# Minibinder interface with a HIT-like cell-cycle protein

Target, a HIT-like protein involved in cell-cycle regulation (possibly one domain of it): MAEKDEEPCIFCDIVAKRAHSYRVYEDDLSLCILDINPFSKGHCLVIPKRHVPWWHELTAEENASFFEVAGIVARKMMHSLQPDFVCMYARGRRIAHTHIFLVPTYRGDVLDRFFNALELFQEAPPELTALREMRSMEEVAELIRKA

Starting binder, 94 residues in two helices: NEELRRLLRRLLQAKEKLKKEAEEIFEELLEEMEKREKRRKKGGGSEEDEEEDEEELERLLDLMEFLREMFEIAMEQFDALIEMLERLLEEEER

Computed backbone of the complex, before any changes:
């Protein structure tokens, strides 16, 4: 078998304007488009223009551009669509090209109801937090700091 | 002690409420998918209607998978905390 093929990437095709997209905002390094299968009205994707699989692999300049674009678009969403707030989520394992979701959340929609239900766990009494082994948490924090 | 039993009851109640709310949401999404699939089987729509229904089915499937994964993670964390509290109560009753 030949070396791993350069697999076509829909986000690369969108960046190069070989595939259609609804462009919302961009700068030299990053592009924001509407998601064609939105979870909510206005759901966007922010992508770097370079093909890089994971956001932790972006250069410092790309990172600055990437999250500045996300902030700009989130503010535009708040102004134009008037959601309750804008969620940011990074979990796109299906396509190995960095992307984050910007998902406007509207009071009472499916996403709002689901996340409110999840917050019951986050609102667990502080006593439960004290029952967790603090040594385990400090060990994880130290592993990350030393990395 | 009685504080640990109270915490366990609260945690079990929170878990059940999340489960009920998630089931309600999943039922709503499934009903919408069934409506689109029912229209598709009848073949009574225009070509544009069929394309719109297929796109909506894809959207609903993506949304369901996203919520399903988050639900499973949350339930695993509830179960871990419940097990910890149960062990602590068993130790105190010795």

The target site includes a largely helical stretch from Val110 to Arg132, the loop from Asn37 to Phe39, and Tyr89 and Arg91. All structures and binding effects described here come from computation, with nothing measured at the bench.

Each round mutates the parent sequence, meaning the best binder so far, and is compared with it. The starting binder cannot be placed on the target with confidence.

## Positions along the two binder helices

Round 1 introduces E21L/E50R, and predicted affinity falls. Binder helix 1 trades an acid for a hydrophobic side chain, while helix 2 has a charge reversed. Neither parent nor variant docks reliably, so contacts cannot explain the loss.

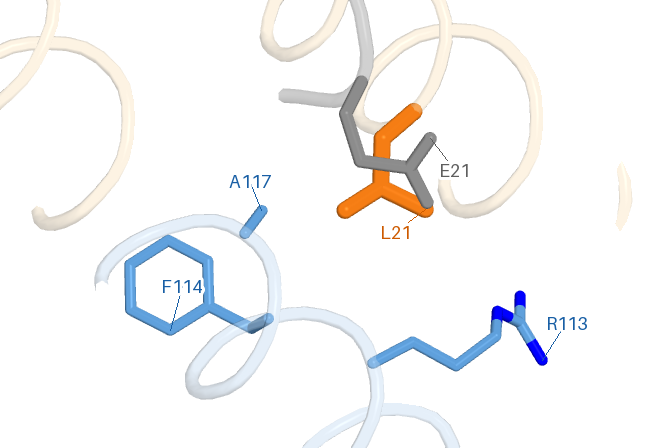
E21L near target Arg113, Phe114 and Ala117, with the old side chain in gray, the new one in orange and target residues in blue. Throughout, dashed lines are the polar contacts of just the one model drawn; the text counts only contacts that most of the models share.

With A14L/D62L in round 2, predicted affinity is essentially unchanged. Each helix gains a leucine, but the extra hydrophobic surface brings no well-defined binding mode. The parent sequence stays.

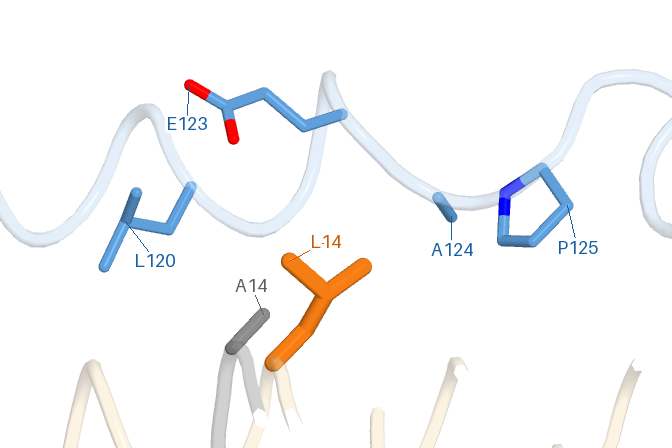
A14L with target Leu120, Glu123, Ala124 and Pro125.

Round 3, L7M/F26I, is computed to be unfavorable. Both helix 1 positions remain hydrophobic, one becoming more flexible and the other losing its aromatic ring. The placement is still uncertain, and neither change can be singled out.

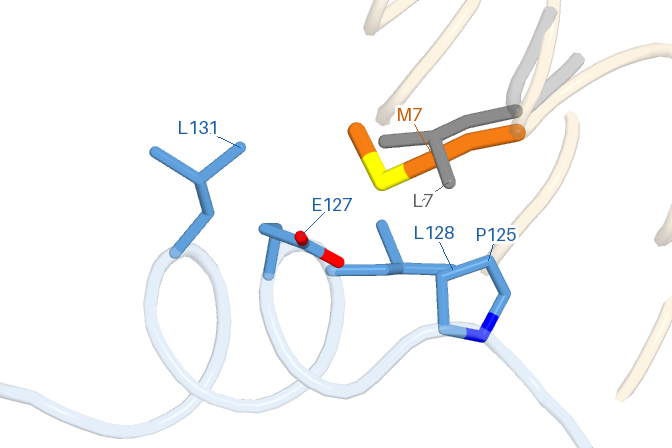
L7M beside target Pro125, Glu127, Leu128 and Leu131.

In round 4, L7K/Q77E lowers predicted affinity. It puts a positive charge in place of a helix 1 leucine and adds a negative charge to helix 2. There are no dependable contacts to show which matters.

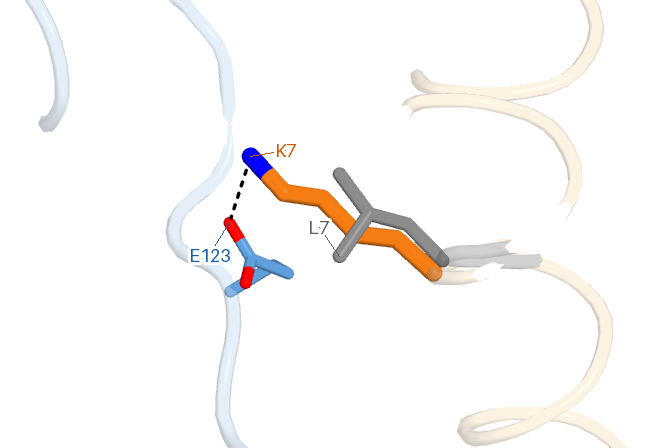
L7K near target Glu123, with the old binder laid onto the new pose.

Round 5 tests I25Y/E28Y, which is computed to be unfavorable. The two tyrosines sit about a turn apart on binder helix 1. Such rings can bury considerable surface, but here the binder remains without a settled position.

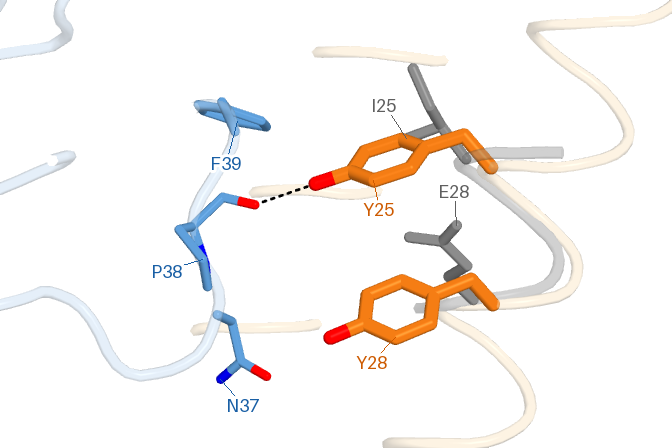
I25Y/E28Y with target Asn37, Pro38 and Phe39, the old binder laid onto the new pose.

Predicted affinity falls with E21L/I25V in round 6. Binder residue 21 loses its charge and residue 25 is shortened, with docking still unresolved. Both variants containing E21L fare worse, though each carries a second mutation that could be responsible.

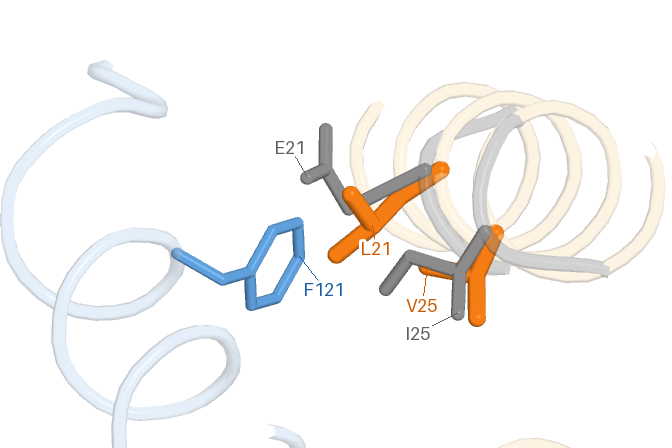
E21L/I25V with target Phe121, the old binder laid onto the new pose.

For round 7, L4A/E28K, the computed effect is unfavorable. A leucine near the binder's N-terminus is trimmed, and a charge farther along helix 1 is reversed. No trustworthy interface emerges to account for the result.

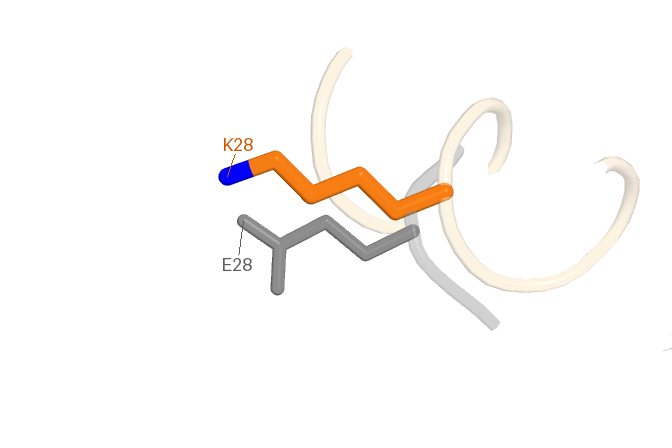
E28K with the old binder laid onto the new pose and no target residue close enough to draw.

Round 8 makes the single mutation E58H, and predicted affinity holds about level. Glu58 on binder helix 2 has no reliable placement, whereas the histidine just grazes target Asn37. So light a contact apparently adds little, and the starting binder remains the parent sequence.

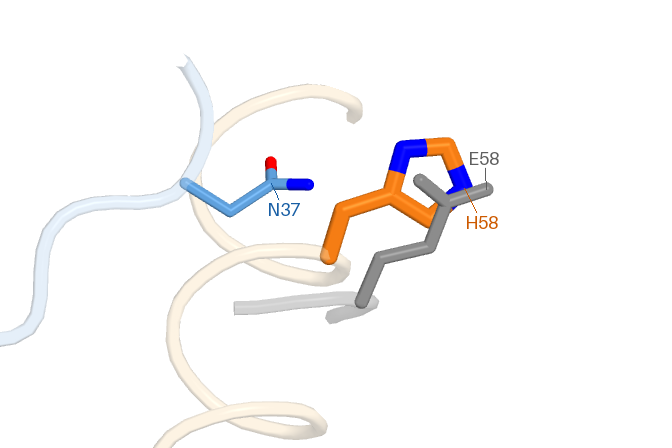
E58H next to target Asn37.

## Around target Phe114, Glu123 and Arg132

Round 9 combines A14L/M70H, and predicted affinity rises. Where the parent has no dependable pose, binder Leu14 now rests against target Glu123 and Ala124, and binder His70 meets target Phe114 and Phe115. Leucine offers more surface than alanine, and a histidine ring can pair with aromatic neighbors, so each helix may gain an anchor.

A14L brought no gain alongside D62L in round 2, but M70H is never tested alone, so the credit belongs to the pair. Both mutations enter the parent sequence.

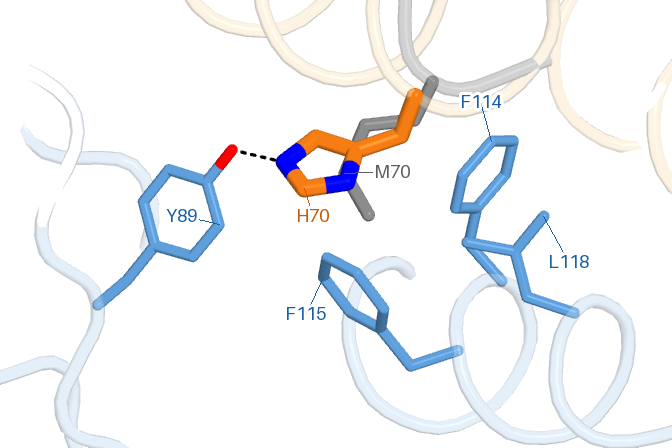
M70H among target Tyr89, Phe114, Phe115 and Leu118.

In round 10, I25P/L81D is computed to be favorable. Binder Pro25 keeps the contacts that isoleucine makes with target Arg113 and Phe114. On helix 2, Leu81 lies against target Phe121 and Arg132, while Asp81 gives up the phenylalanine and forms a salt bridge with the arginine. Binder Leu18 also gains contact with target Leu120.

An acid is a natural partner for arginine. Proline usually strains or bends a helix and might adjust how helix 1 lies, but the two effects cannot be separated. Both mutations are carried forward.

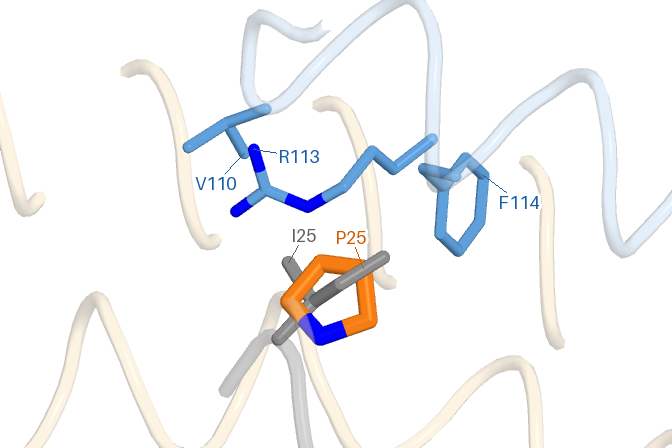
I25P against target Val110, Arg113 and Phe114.

## Target Leu118 to Phe121 and the neighboring aromatic patch

Round 11 is A74V, and predicted affinity falls steeply. Ala74 on binder helix 2 makes only glancing contact with target Leu118 and Phe121, and with valine the binder no longer docks reliably. The light contact may reflect a tight gap with no room for a branched side chain.

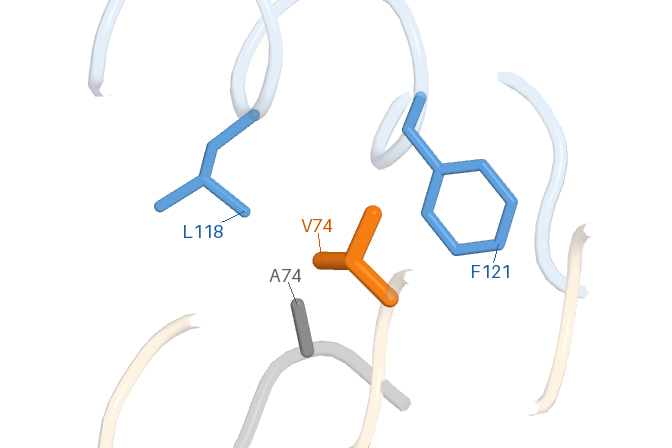
A74V facing target Leu118 and Phe121.

L4F/F66I, in round 12, is computed to be strongly unfavorable. In the parent, binder Leu4 only brushes target Leu131, while binder Phe66 nestles among target Phe39, Tyr89, Phe101 and Phe115. The variant loses its defined pose. Removing a ring from that aromatic cluster is the likelier cause, although the added bulk at position 4 could contribute.

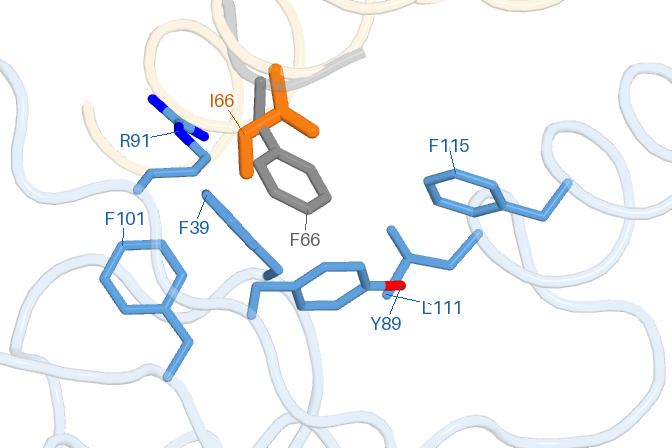
F66I with target Phe39, Tyr89, Arg91, Phe101, Leu111 and Phe115, the variant laid onto the earlier design's pose.

Round 13 introduces A74L, with a large fall in predicted affinity. The alanine's light contact with target Leu118 and Phe121 again gives way to an uncertain placement. Leucine suits helices better than valine does, so their shared result points to size as the problem. Ala74 stays.

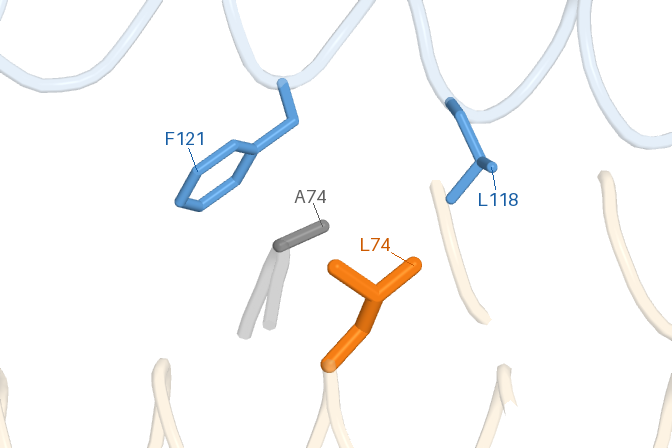
A74L facing target Leu118 and Phe121.

Predicted affinity drops sharply with L18R in round 14. Leu18 on binder helix 1 sits against target Ala117 and Leu120, and the arginine variant has no convincing binding mode. Those nonpolar neighbors offer nothing to offset a charge, and the longer side chain may also crowd them.

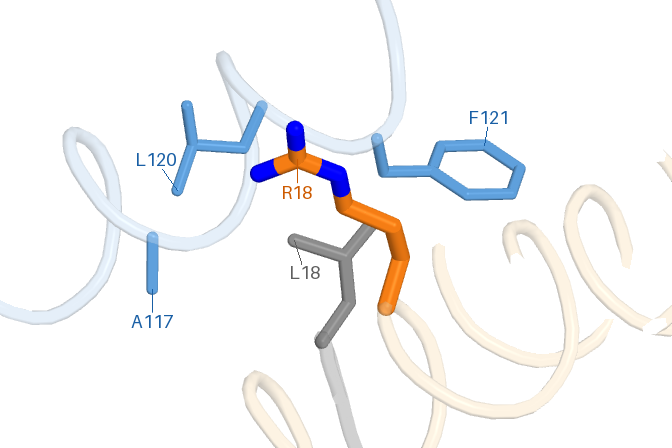
L18R near target Ala117, Leu120 and Phe121, the variant laid onto the earlier design's pose.

In round 15, L18V raises predicted affinity. Binder residue 18 keeps its contact with target Leu120 and exchanges Ala117 for Leu118. A turn away, binder Leu14 gains contacts with target Leu120 and Phe121. A shorter hydrophobic side chain probably lets helix 1 settle closer, which also fits the poor result with arginine. Val18 joins the parent sequence.

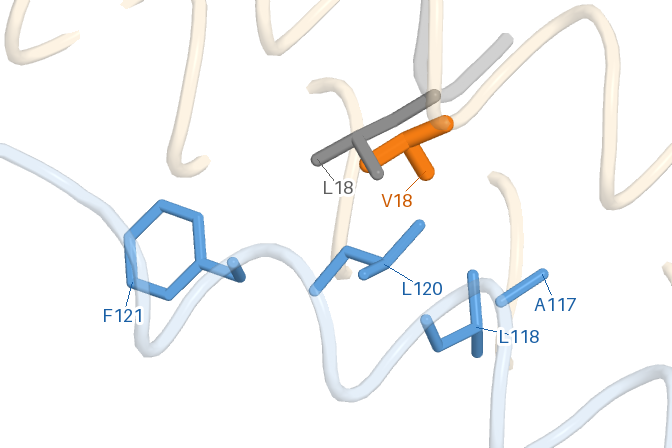
L18V with target Ala117, Leu118, Leu120 and Phe121.

## Target Phe114 and the Asn37 to Phe39 loop

Round 16 pairs A22I/R59M and is computed to be highly unfavorable. In the parent, binder Ala22 touches target Phe114, while binder Arg59 lies along target Asn37 and Pro38 and hydrogen-bonds to the Pro38 backbone. The variant cannot be placed confidently. Methionine's side chain cannot donate that bond, and isoleucine may crowd Phe114, so either mutation could be responsible.

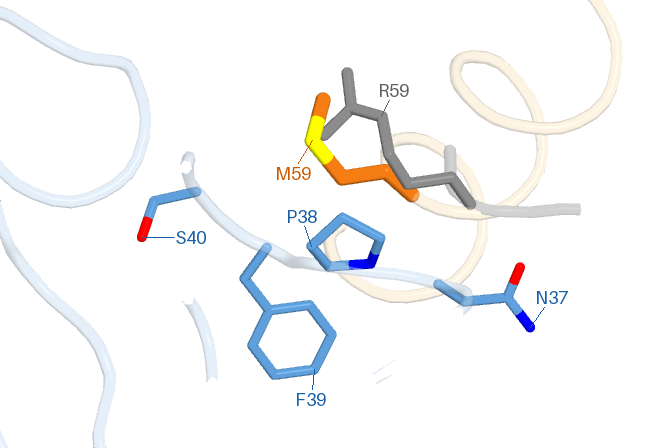
R59M by target Asn37, Pro38, Phe39 and Ser40, the variant laid onto the earlier design's pose.

With L63F in round 17, predicted affinity falls a long way. Leu63 on binder helix 2 contacts target Phe39, and phenylalanine keeps that contact while also reaching target Val110 and Leu111. The wider reach does not explain the loss. The rigid ring may disturb the fit nearby, so touching more of the target is no guarantee of a better design.

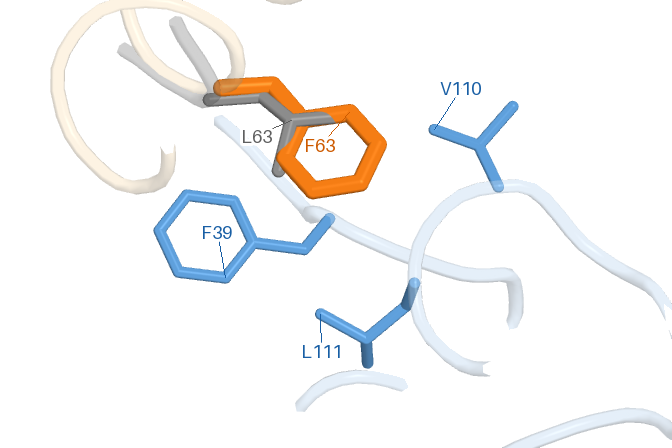
L63F among target Phe39, Val110 and Leu111.

Round 18, F66V/F71Y, greatly lowers predicted affinity. In this parent, binder Phe66 contacts target Phe39, Tyr89, Leu111 and Phe115, of which valine retains only Phe39. Binder residue 71 stays against target Phe114 as a tyrosine. Elsewhere, binder Glu28 gains contact with target Val110, and binder Leu14 loses target Phe121.

As in round 12, a smaller residue 66 probably leaves the aromatic patch underfilled, though neither round isolates that change. The parent sequence is retained.

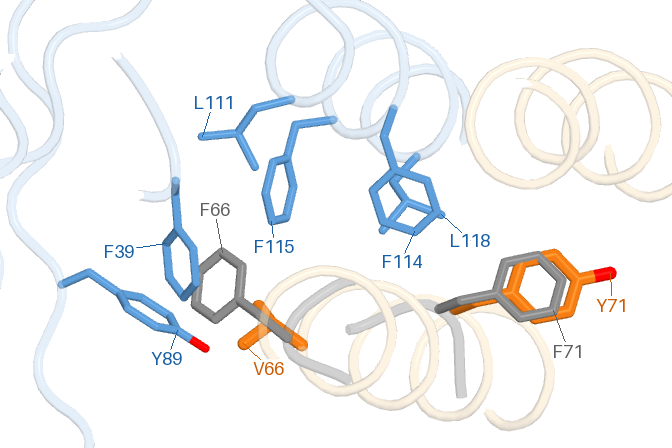
F66V/F71Y with target Phe39, Tyr89, Leu111, Phe114, Phe115 and Leu118.

## The whole interface

The best design overall comes from round 15 and carries A14L/L18V/I25P/M70H/L81D. Its predicted affinity is far above that of the starting binder, and its interface is modelled with confidence.

Final sequence: NEELRRLLRRLLQLKEKVKKEAEEPFEELLEEMEKREKRRKKGGGSEEDEEEDEEELERLLDLMEFLREHFEIAMEQFDADIEMLERLLEEEER

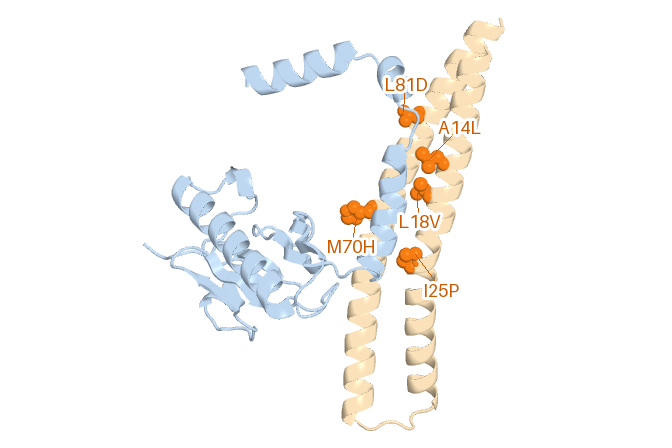
The final complex, with the target in pale blue, the binder in pale orange and side chains that differ from the start as orange spheres.

## What this target wants from a binder

The predictions favor a hydrophobic face spread over both binder helices. On helix 1, Leu14 spans target Leu120, Phe121, Glu123 and Ala124, while position 18 does best with a compact nonpolar residue, valine, against target Leu118 and Leu120. On helix 2, the favored arrangement keeps a large aromatic at 66 among target Phe39, Tyr89, Leu111 and Phe115, leucine at 63 and a small alanine at 74.

Target Phe114 is a hub, surrounded by binder Ala22, Pro25, Phe26, Leu67, His70 and Phe71. Binder Leu11, Met84, Leu85 and Leu88 cover target Leu128 and Leu131, although these positions are untested.

Around this core, the modelled interface pairs complementary polar groups. Binder Asp81 bridges to target Arg132, binder Glu24 and Glu28 to target Arg113, binder Glu69 to target Arg91, and binder Arg6 to target Glu127. Binder Arg59 and Asp62 hydrogen-bond to the target loop at Pro38 and Asn37. Binder Glu3 remains close to the like-charged target Glu127, a possible weak spot.

The clearest things to avoid, according to single mutations, are added bulk at binder position 74, arginine at 18 and phenylalanine at 63. Paired mutations also argue, less directly, against shrinking Phe66 and against enlarging Ala22 while removing Arg59. Overall, the predictions favor side chains sized to the available space, with charges placed where the target offers a partner.